The target is a lipocalin family protein from Galbibacter.

Target sequence: MKRFLFFSLLTLFITFTSCSNDDDGYTPYNQRLIGQWFLTGVTQNGMLTAPDECTSQTYLNFVNLEDVITQSYGKDMNDVCNSTAAEAFKYAVSENLQLVLFDDEEAFNIFDIIDLTGNELTIEDSGNGIQLVFQK

Starting nanobody, numbered sequentially along the chain: EVQLVESGGGLVQPGGSLRLSCAASGFTLSRSNLSWVRQAPGKGLEWVSYISTFFFISNYADSVKGRFTISRDNSKNTLYLQMNSLRAEDTASYYCARWSSAHGYFDVWGQGTLVTVSS

This is the structural model for those sequences.
């Protein structure tokens, strides 16, 4: 019962830190997300595969603590590389480590944050179990 | 009104090809998680393929992988399923459906289009 129990006791001290919650956008995940992240992996049925040269141009750009710009790339039926327009969304990270993207059209997506390091982000679309790996 | 309308079904010989279309209205397709689901006569629903909201990331049932290709054209607000190397077991009504990540189920369905693969 090593780190988990120790973290439970440390939670009381983190509670004091949470009480000092900074007005500068609390969650360390928002600060760690800032920057441009390119798609480098897709997990399908438990198998991690690299995207093709077209799809690998797909990115998430967390411009600041609340705004993200994304542009998706993929080949059409004629094997021609196409993209969406670059689109801006608001984003938030929930206490349950969900990345939520939303806009004025009442559409939004929820992703589970599976892992975040200094240069790698893994998210999972909760509806289909596909994991997406991005790198800075 | 939110709608999905499939088209492009028909009779085709084994080994042939067919392209299904699903026109979306009342919502923005590029911000929606979409699937193709099929129902063979007298059987239950079988998930066929999925395309993600943002990333042109797709997934396929093992039974169709390598033969079917899901795609979308956001300028026409339309989802496609290209079906190649068709087999008799692909005979089914094909539906497009919108997945709601917020609710965890398909919340919008099309009426379906019938594909018959027969000599």

All structures and outcomes here are computed predictions, and none has been checked by experiment.

## Variant 1: Tyr50Asn and Phe56Lys

Both changes fall in the binder's CDR2. Tyr50 hydrogen-bonds to target Asp125 and Asn128 and touches Ile130, while Phe56 lies across target Ser72, Tyr73, Gly74, Ser83 and Thr84.

The calculation disfavors this variant. It cannot place the binder reliably, so there are no new contacts to read. Losing both aromatic rings probably removes too much contact surface.

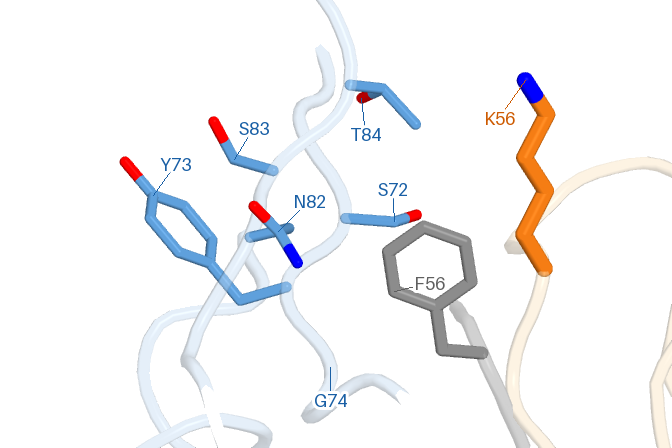
Phe56Lys near target Ser72, Tyr73 and Gly74, with the old side chain gray, the new one orange and target residues blue. Throughout, dashed lines are the polar contacts of just the one model drawn; a bond that most other predictions lack is treated as absent in the text.

## Variant 2: Arg31Asn and Phe56Ile

Arg31, in CDR1, forms salt bridges with target Asp103 and Glu105 and leans on Phe89. Phe56 covers the target strand around Tyr73.

The variant is predicted to bind more weakly, and the starting design remains the baseline. Again the binder's position is uncertain. Either the lost charge or the lost ring could be responsible.

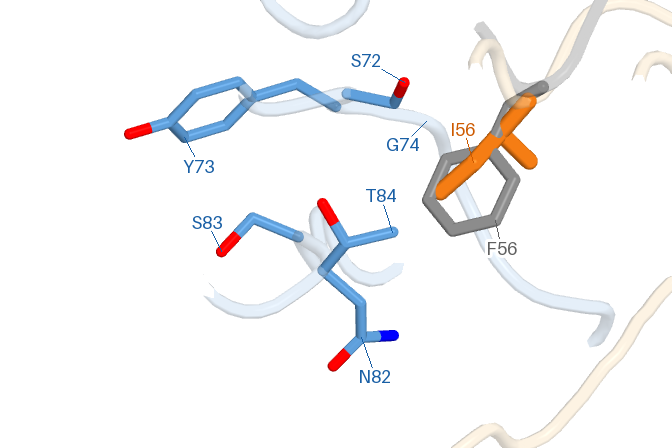
Phe56Ile beside target Ser72, Tyr73, Gly74 and Thr84.

## Variant 3: Phe54Leu

Phe54, in CDR2, sits among target Phe89, Leu101, Asn109 and Phe111, and its backbone hydrogen-bonds to target Ser72.

The modelled interface improves, making this the new baseline. Leu54 keeps the hydrogen bond and most of its neighbors, trading target Leu101 for Phe108. A smaller, more flexible hydrophobic side chain may settle more easily among the target's rings.

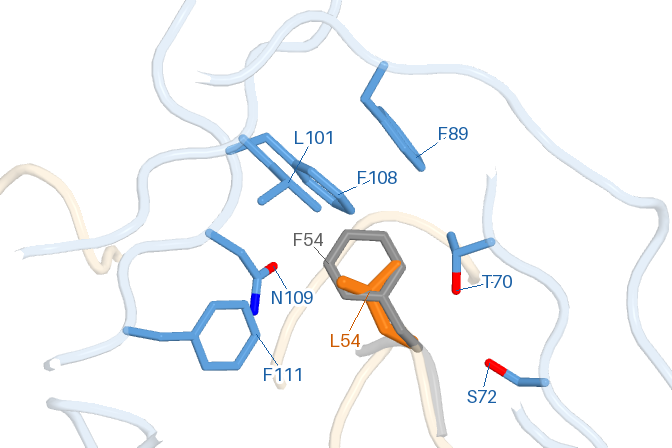
Phe54Leu among target Phe89, Leu101, Phe108 and Phe111.

## Variant 4: Thr53Ser and Ser101Glu

Thr53 in CDR2 touches target Phe108, and Ser101 in CDR3 touches target Ile110.

Tighter binding is predicted, and both changes carry forward. Ser53 stays against target Phe108 and adds a hydrogen bond to Asn109. Glu101 meets the same residues, although its charge comes close to the like charge of target Asp125, and binder Trp99 leaves target Gly127. The added contacts plausibly outweigh these costs, but the credit cannot be divided.

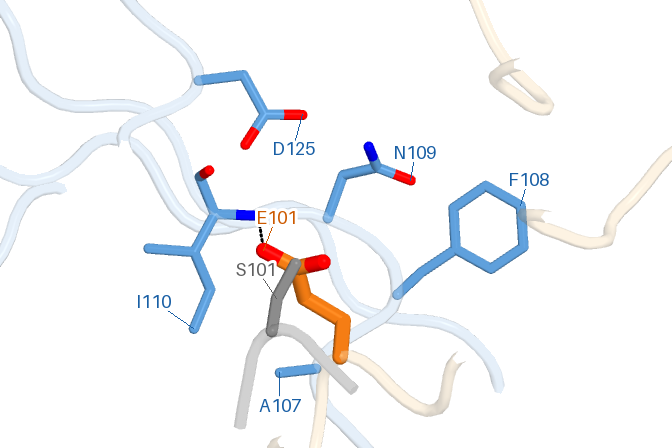
Ser101Glu near target Phe108, Asn109, Ile110 and Asp125.

## Variant 5: Arg31Ile and Ser53Gly

Arg31 now pairs with target Glu87 and Asp103 and rests on Phe89 and Phe108. Ser53 touches target Phe108 and hydrogen-bonds to Asn109.

The modelled interface deteriorates. Ile31 keeps the aromatic neighbors but cannot form salt bridges, and Gly53 makes no lasting contact. The binder shifts, gaining a hydrogen bond from its Ser30 to target Glu87 while losing contacts at Leu54 and Glu101. Nonpolar contact seems a poor replacement for the lost polar bonds.

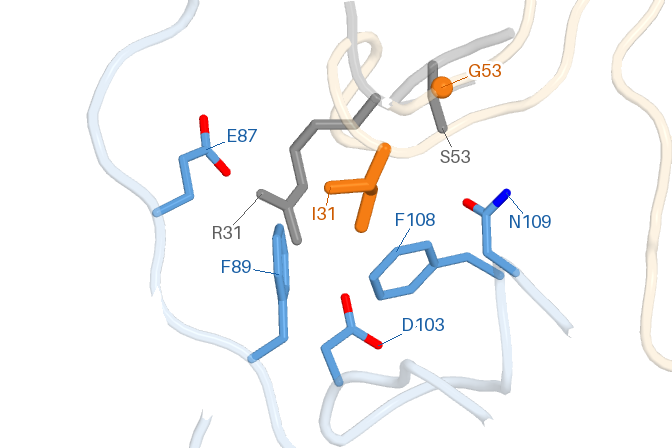
Arg31Ile and Ser53Gly with target Glu87, Asp103, Phe108 and Asn109.

## Variant 6: Phe55Trp and Phe56Gly

Phe55, in CDR2, occupies a largely hydrophobic site formed by target Thr58, Leu60, Phe111, Leu132 and Phe134, with a backbone hydrogen bond to Ser72. Phe56 covers target Ser72 to Gly74 and Thr84.

This pair is disfavored by the calculation. Trp55 fills the same site, reaches target Ile123 and hydrogen-bonds to Thr70, but the backbone bond is gone. Gly56 holds on to nothing. The missing ring is a likely cause, so tryptophan's own effect remains open.

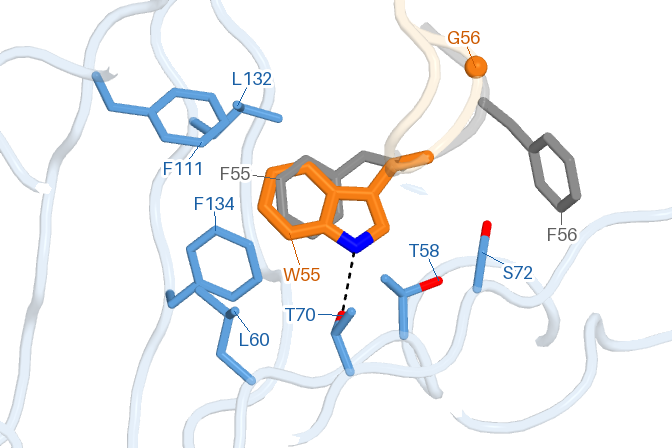
Phe55Trp and Phe56Gly with target Leu60, Thr70, Ser72 and Phe111.

## Variant 7: Ser52Pro and Ala102Phe

Ser52 in CDR2 has no stable contact with the target, and Ala102 in CDR3 only grazes target Ala107.

The calculation favors the pair, which becomes the baseline. Phe102 lies against target Phe108, and Pro52 brushes Asp125. The binder shifts, bringing its Ile57 onto target Val42 while Arg31 and Ser53 give up their aromatic neighbors. The new ring may bury more surface, and proline may stiffen CDR2, but neither is tested alone.

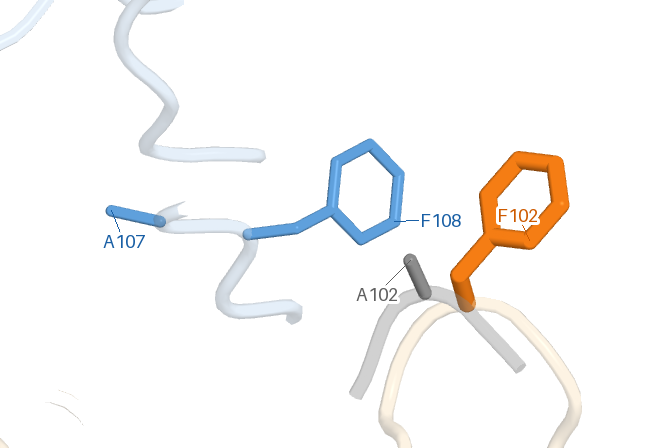
Ala102Phe beside target Ala107 and Phe108.

## Variant 8: Arg31Asn and Asn59His

Arg31 forms salt bridges with target Glu87 and Asp103. Asn59, in CDR2, hydrogen-bonds to the backbone of target Asn128 and touches Ile130.

Predicted binding is much weaker. Asn31 no longer engages the target, and His59 keeps only target Ile130. Binder Asn33 also loses its hydrogen bond to target Asn109, and Tyr50 and Ile57 lose contacts. Removing polar anchors in both loops probably loosens the whole interface.

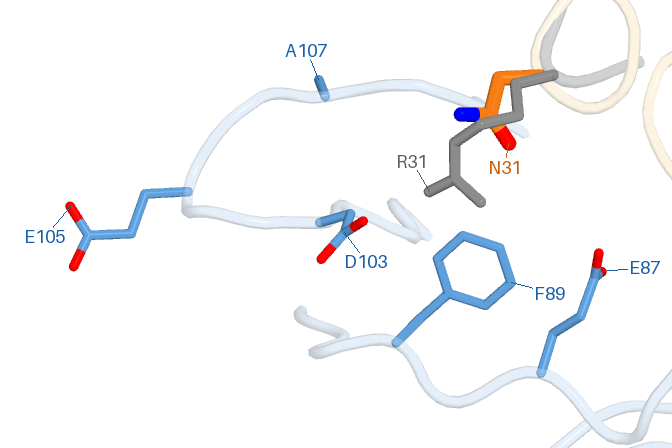
Arg31Asn near target Glu87, Asp103 and Glu105.

## Variant 9: Arg31Asn and Leu54Val

The change at Arg31 again affects the partner of target Glu87 and Asp103. Leu54 touches target Phe89, Asn109 and Phe111.

The modelled interface deteriorates sharply. Asn31 makes no lasting contact, and Val54 reaches only target Phe111. Valine may be too short for this site, though the lost salt bridges could account for much of the decline.

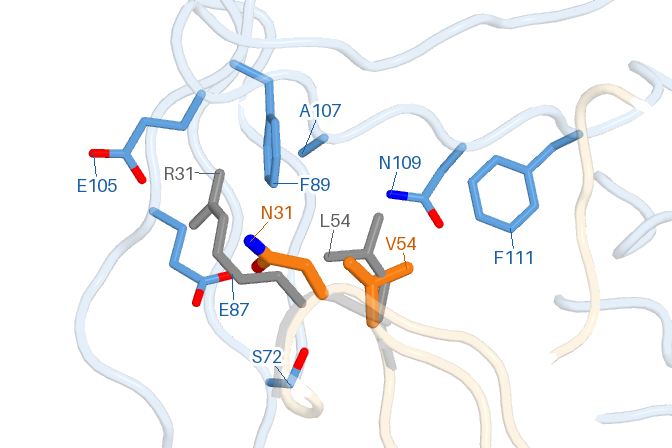
Leu54Val and Arg31Asn with target Glu87, Phe89, Asn109 and Phe111.

## Variant 10: Tyr50Ser

In the current baseline, Tyr50 rests against target Asn128.

The variant is predicted to bind more weakly. Ser50 still touches that residue, but the surroundings rearrange. The backbone hydrogen bond to target Ser72 passes from binder Phe55 to Leu54, Asn33 loses target Asn109, and Phe102 leaves target Phe108. Small gains at Pro52 and Phe56 do not compensate. Tyrosine's bulk may help hold the binder's loops in position.

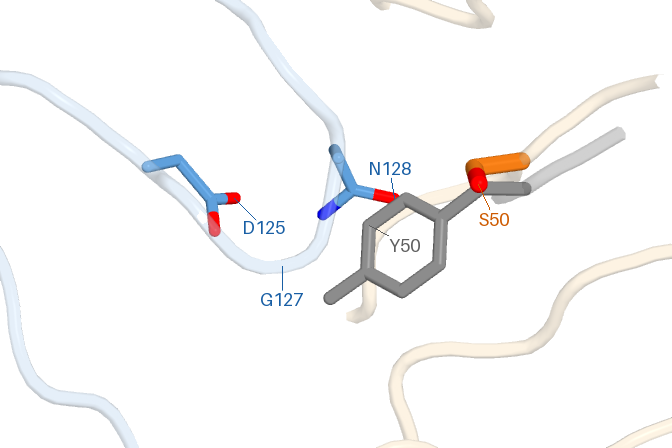
Tyr50Ser near target Asp125, Gly127 and Asn128.

## Variant 11: Glu101Pro and Gly104Arg

Glu101 lies along target Phe108, Asn109 and Ile110, near the negative charge of Asp125. Gly104, also in CDR3, has no regular partner on the target.

This variant is predicted to bind more tightly and becomes the baseline. Pro101 touches only target Asn109, while Arg104 forms a salt bridge with Asp112 and meets Ser126. As the binder shifts, Arg31 regains target Phe89 and Phe108, and Leu54 exchanges target Phe89 and Asn109 for Phe108. Removing a negative charge and adding a positive one both plausibly suit this acidic patch.

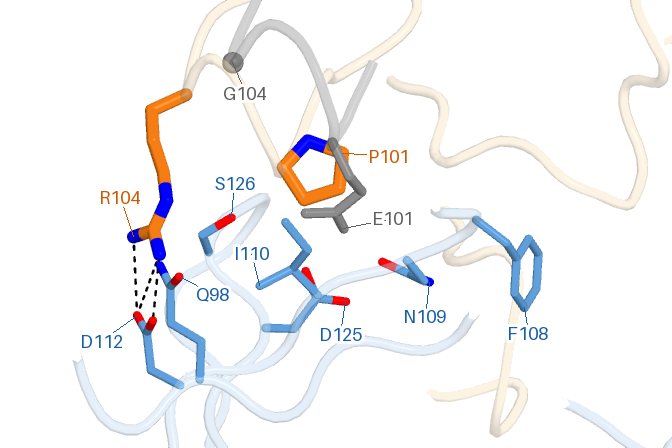
Glu101Pro and Gly104Arg with target Asn109, Asp112, Asp125 and Ser126.

## Variant 12: Phe56His and Arg104Phe

Phe56 covers target Ser72, Tyr73 and Thr84. Arg104 pairs with target Asp112 and touches Ser126.

The calculation disfavors these changes. His56 keeps only target Ser72, and Phe104 retains Ser126 without the salt bridge. Both losses probably matter, since histidine offers a smaller, more polar ring and phenylalanine cannot balance an aspartate's charge.

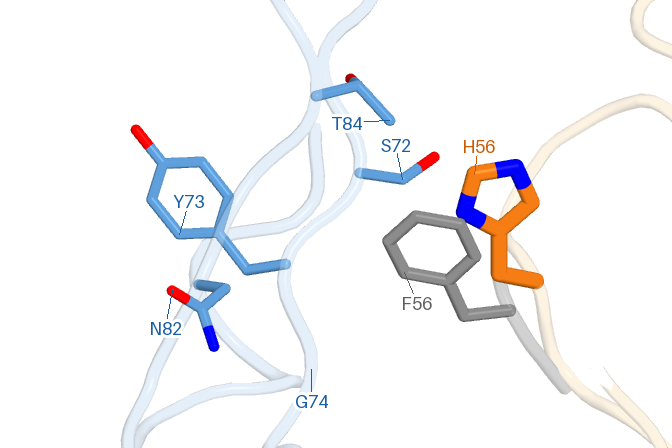
Phe56His beside target Ser72, Tyr73 and Thr84.

## Variant 13: Pro52Gly and Ser58Thr

Pro52 makes only glancing contact with target Asp125, and Ser58, also in CDR2, has no stable contact.

Predicted binding is essentially unchanged, so the baseline stays. Gly52 still brushes target Asp125, and the Thr58 backbone hydrogen-bonds to target Gln44, but binder Asn59 loses its bond to target Asn128. Gains and losses seem to cancel, which suggests that proline is not essential at position 52.

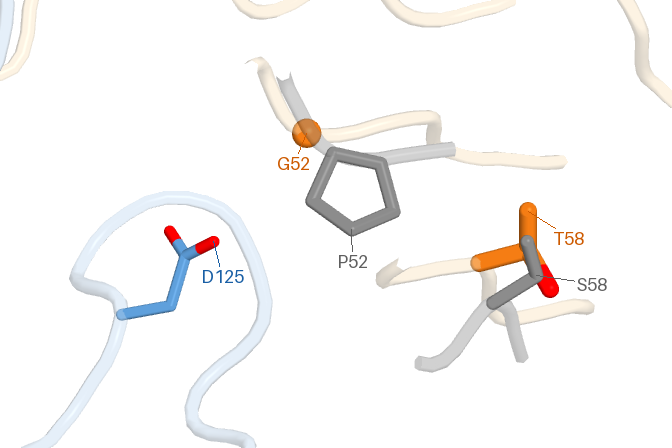
Ser58Thr and Pro52Gly with target Asp125.

## Variant 14: Arg31Tyr and Asn59Gln

Arg31 pairs with target Glu87 and rests on Phe89 and Phe108. Asn59 hydrogen-bonds to target Asn128 and touches Ile130.

The pair is strongly disfavored by the calculation. Tyr31 keeps the aromatic neighbors but has no salt bridge. The longer Gln59 keeps its neighbors and adds target Gln44, yet loses the hydrogen bond. With the other contacts preserved, the missing polar bonds are the likeliest explanation.

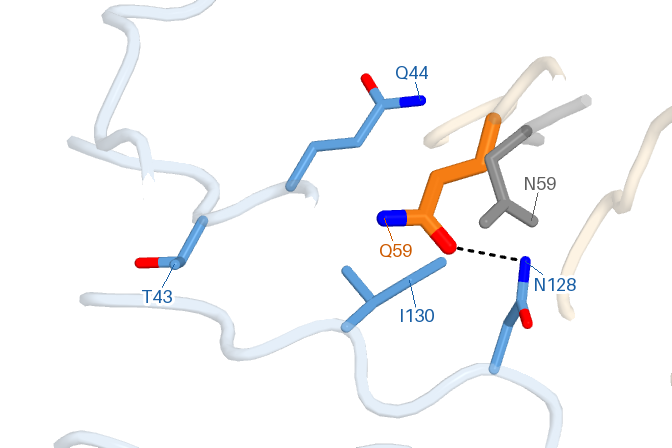
Asn59Gln among target Gln44, Asn128 and Ile130.

## Variant 15: Leu54Phe and Pro101Phe

Leu54 sits against target Phe108 and Phe111, and Pro101 touches target Asn109.

Much weaker binding is predicted. The restored Phe54 contacts target Thr70, Phe89, Leu101, Asn109 and Phe111, while Phe101 gains nothing over proline. Binder Arg31 leaves target Phe108, and Phe55 leaves target Leu60. The direction agrees with variant 3, and the larger rings may displace their neighbors, but the contacts do not explain the size of the drop.

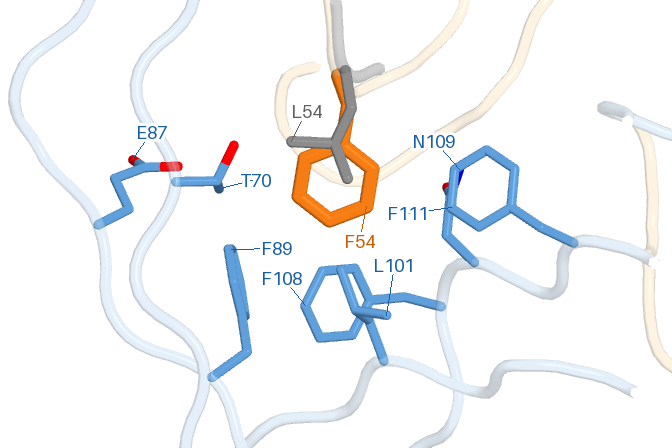
Leu54Phe among target Thr70, Phe89, Leu101 and Phe111.

## Variant 16: Arg31Val and Pro101Tyr

Arg31 holds target Glu87, Phe89 and Phe108, while Pro101 meets only target Asn109.

The modelled interface deteriorates. Val31 moves to target Glu106 and Ala107, and binder Thr28 hydrogen-bonds to that glutamate. Tyr101 spreads over target Phe108 to Ile110 and hydrogen-bonds to Asp125, but binder Tyr50 loses contact with that aspartate and Trp99 loses its bond to target Ser126. The new contacts apparently fail to replace the salt bridge and the displaced interactions.

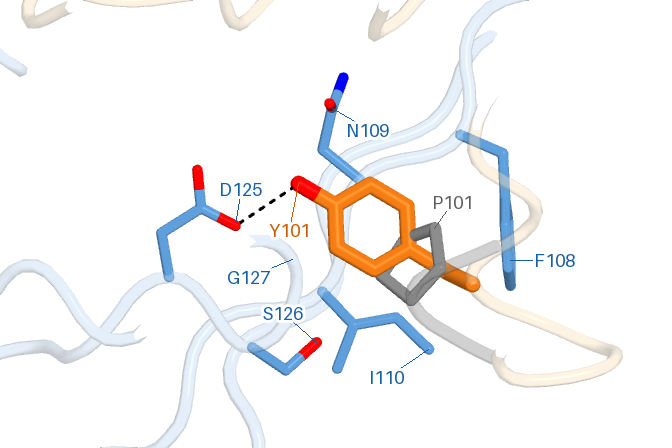
Pro101Tyr near target Phe108, Asn109, Ile110 and Asp125.

## Variant 17: Leu54His

Leu54 is in contact with the rings of target Phe108 and Phe111.

The variant is predicted to bind more weakly. His54 turns toward target Thr70 and Thr84 and hydrogen-bonds to Glu87. Next to it, binder Phe55 loses target Leu60 and its backbone bond to Ser72. A polar side chain seems to be drawn away from the aromatic patch, disturbing its neighbor.

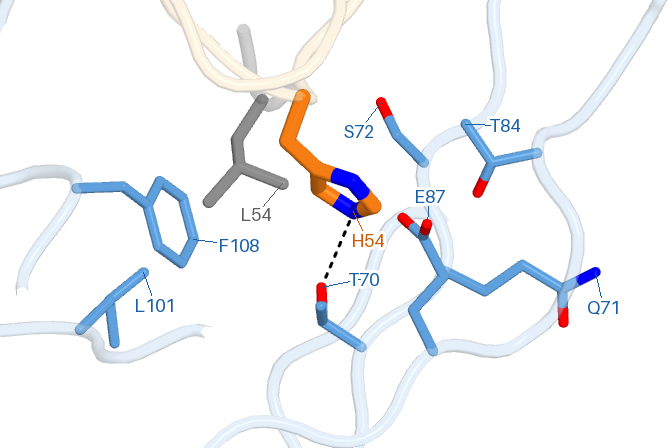
Leu54His with target Thr70, Thr84, Glu87 and Phe108.

## The final design

The best design is variant 11, which carries Ser52Pro, Thr53Ser, Phe54Leu, Ser101Pro, Ala102Phe and Gly104Arg. The calculation favors it strongly over the starting nanobody and models its interface with confidence.

Final sequence: EVQLVESGGGLVQPGGSLRLSCAASGFTLSRSNLSWVRQAPGKGLEWVSYIPSLFFISNYADSVKGRFTISRDNSKNTLYLQMNSLRAEDTASYYCARWSPFHRYFDVWGQGTLVTVSS

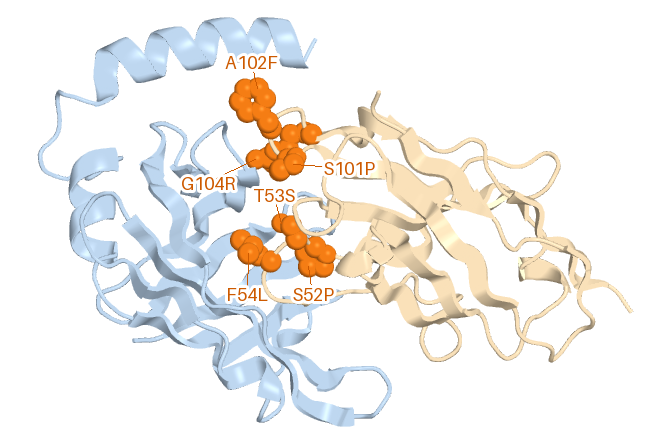
The final complex, with the target pale blue, the binder pale orange and side chains that differ from the start as orange spheres.

## What this target wants

The predictions favor a hydrophobic CDR2 lying against the target's strands. Binder Phe55 fills the site around target Leu60, Phe111, Leu132 and Phe134, Phe56 covers the strand at Tyr73, and Ile57 meets Val42 and Leu132. Position 54 does best with leucine, a medium-sized nonpolar side chain against target Phe108 and Phe111. In CDR3, Phe102 adds contact with target Ile110.

Around this core, the calculation favors positive charge facing acidic residues, with binder Arg31 at target Glu87 and Arg104 at target Asp112. Hydrogen bonds complete the interface: binder Asn33 and Ser53 to target Asn109, Tyr50 to Asp125, Asn59 to Asn128 and Trp99 to Ser126. Positions 52 and 58 appear more tolerant.

The predictions argue against shrinking Tyr50 or placing phenylalanine or histidine at position 54, each shown by a single change. Replacing Arg31, Phe56, Asn59 or Arg104, or putting a large ring at position 101, is also disfavored, although that evidence comes only from paired changes. Extra contacts are not enough in these models when they come at the cost of a salt bridge or a neighbor's fit.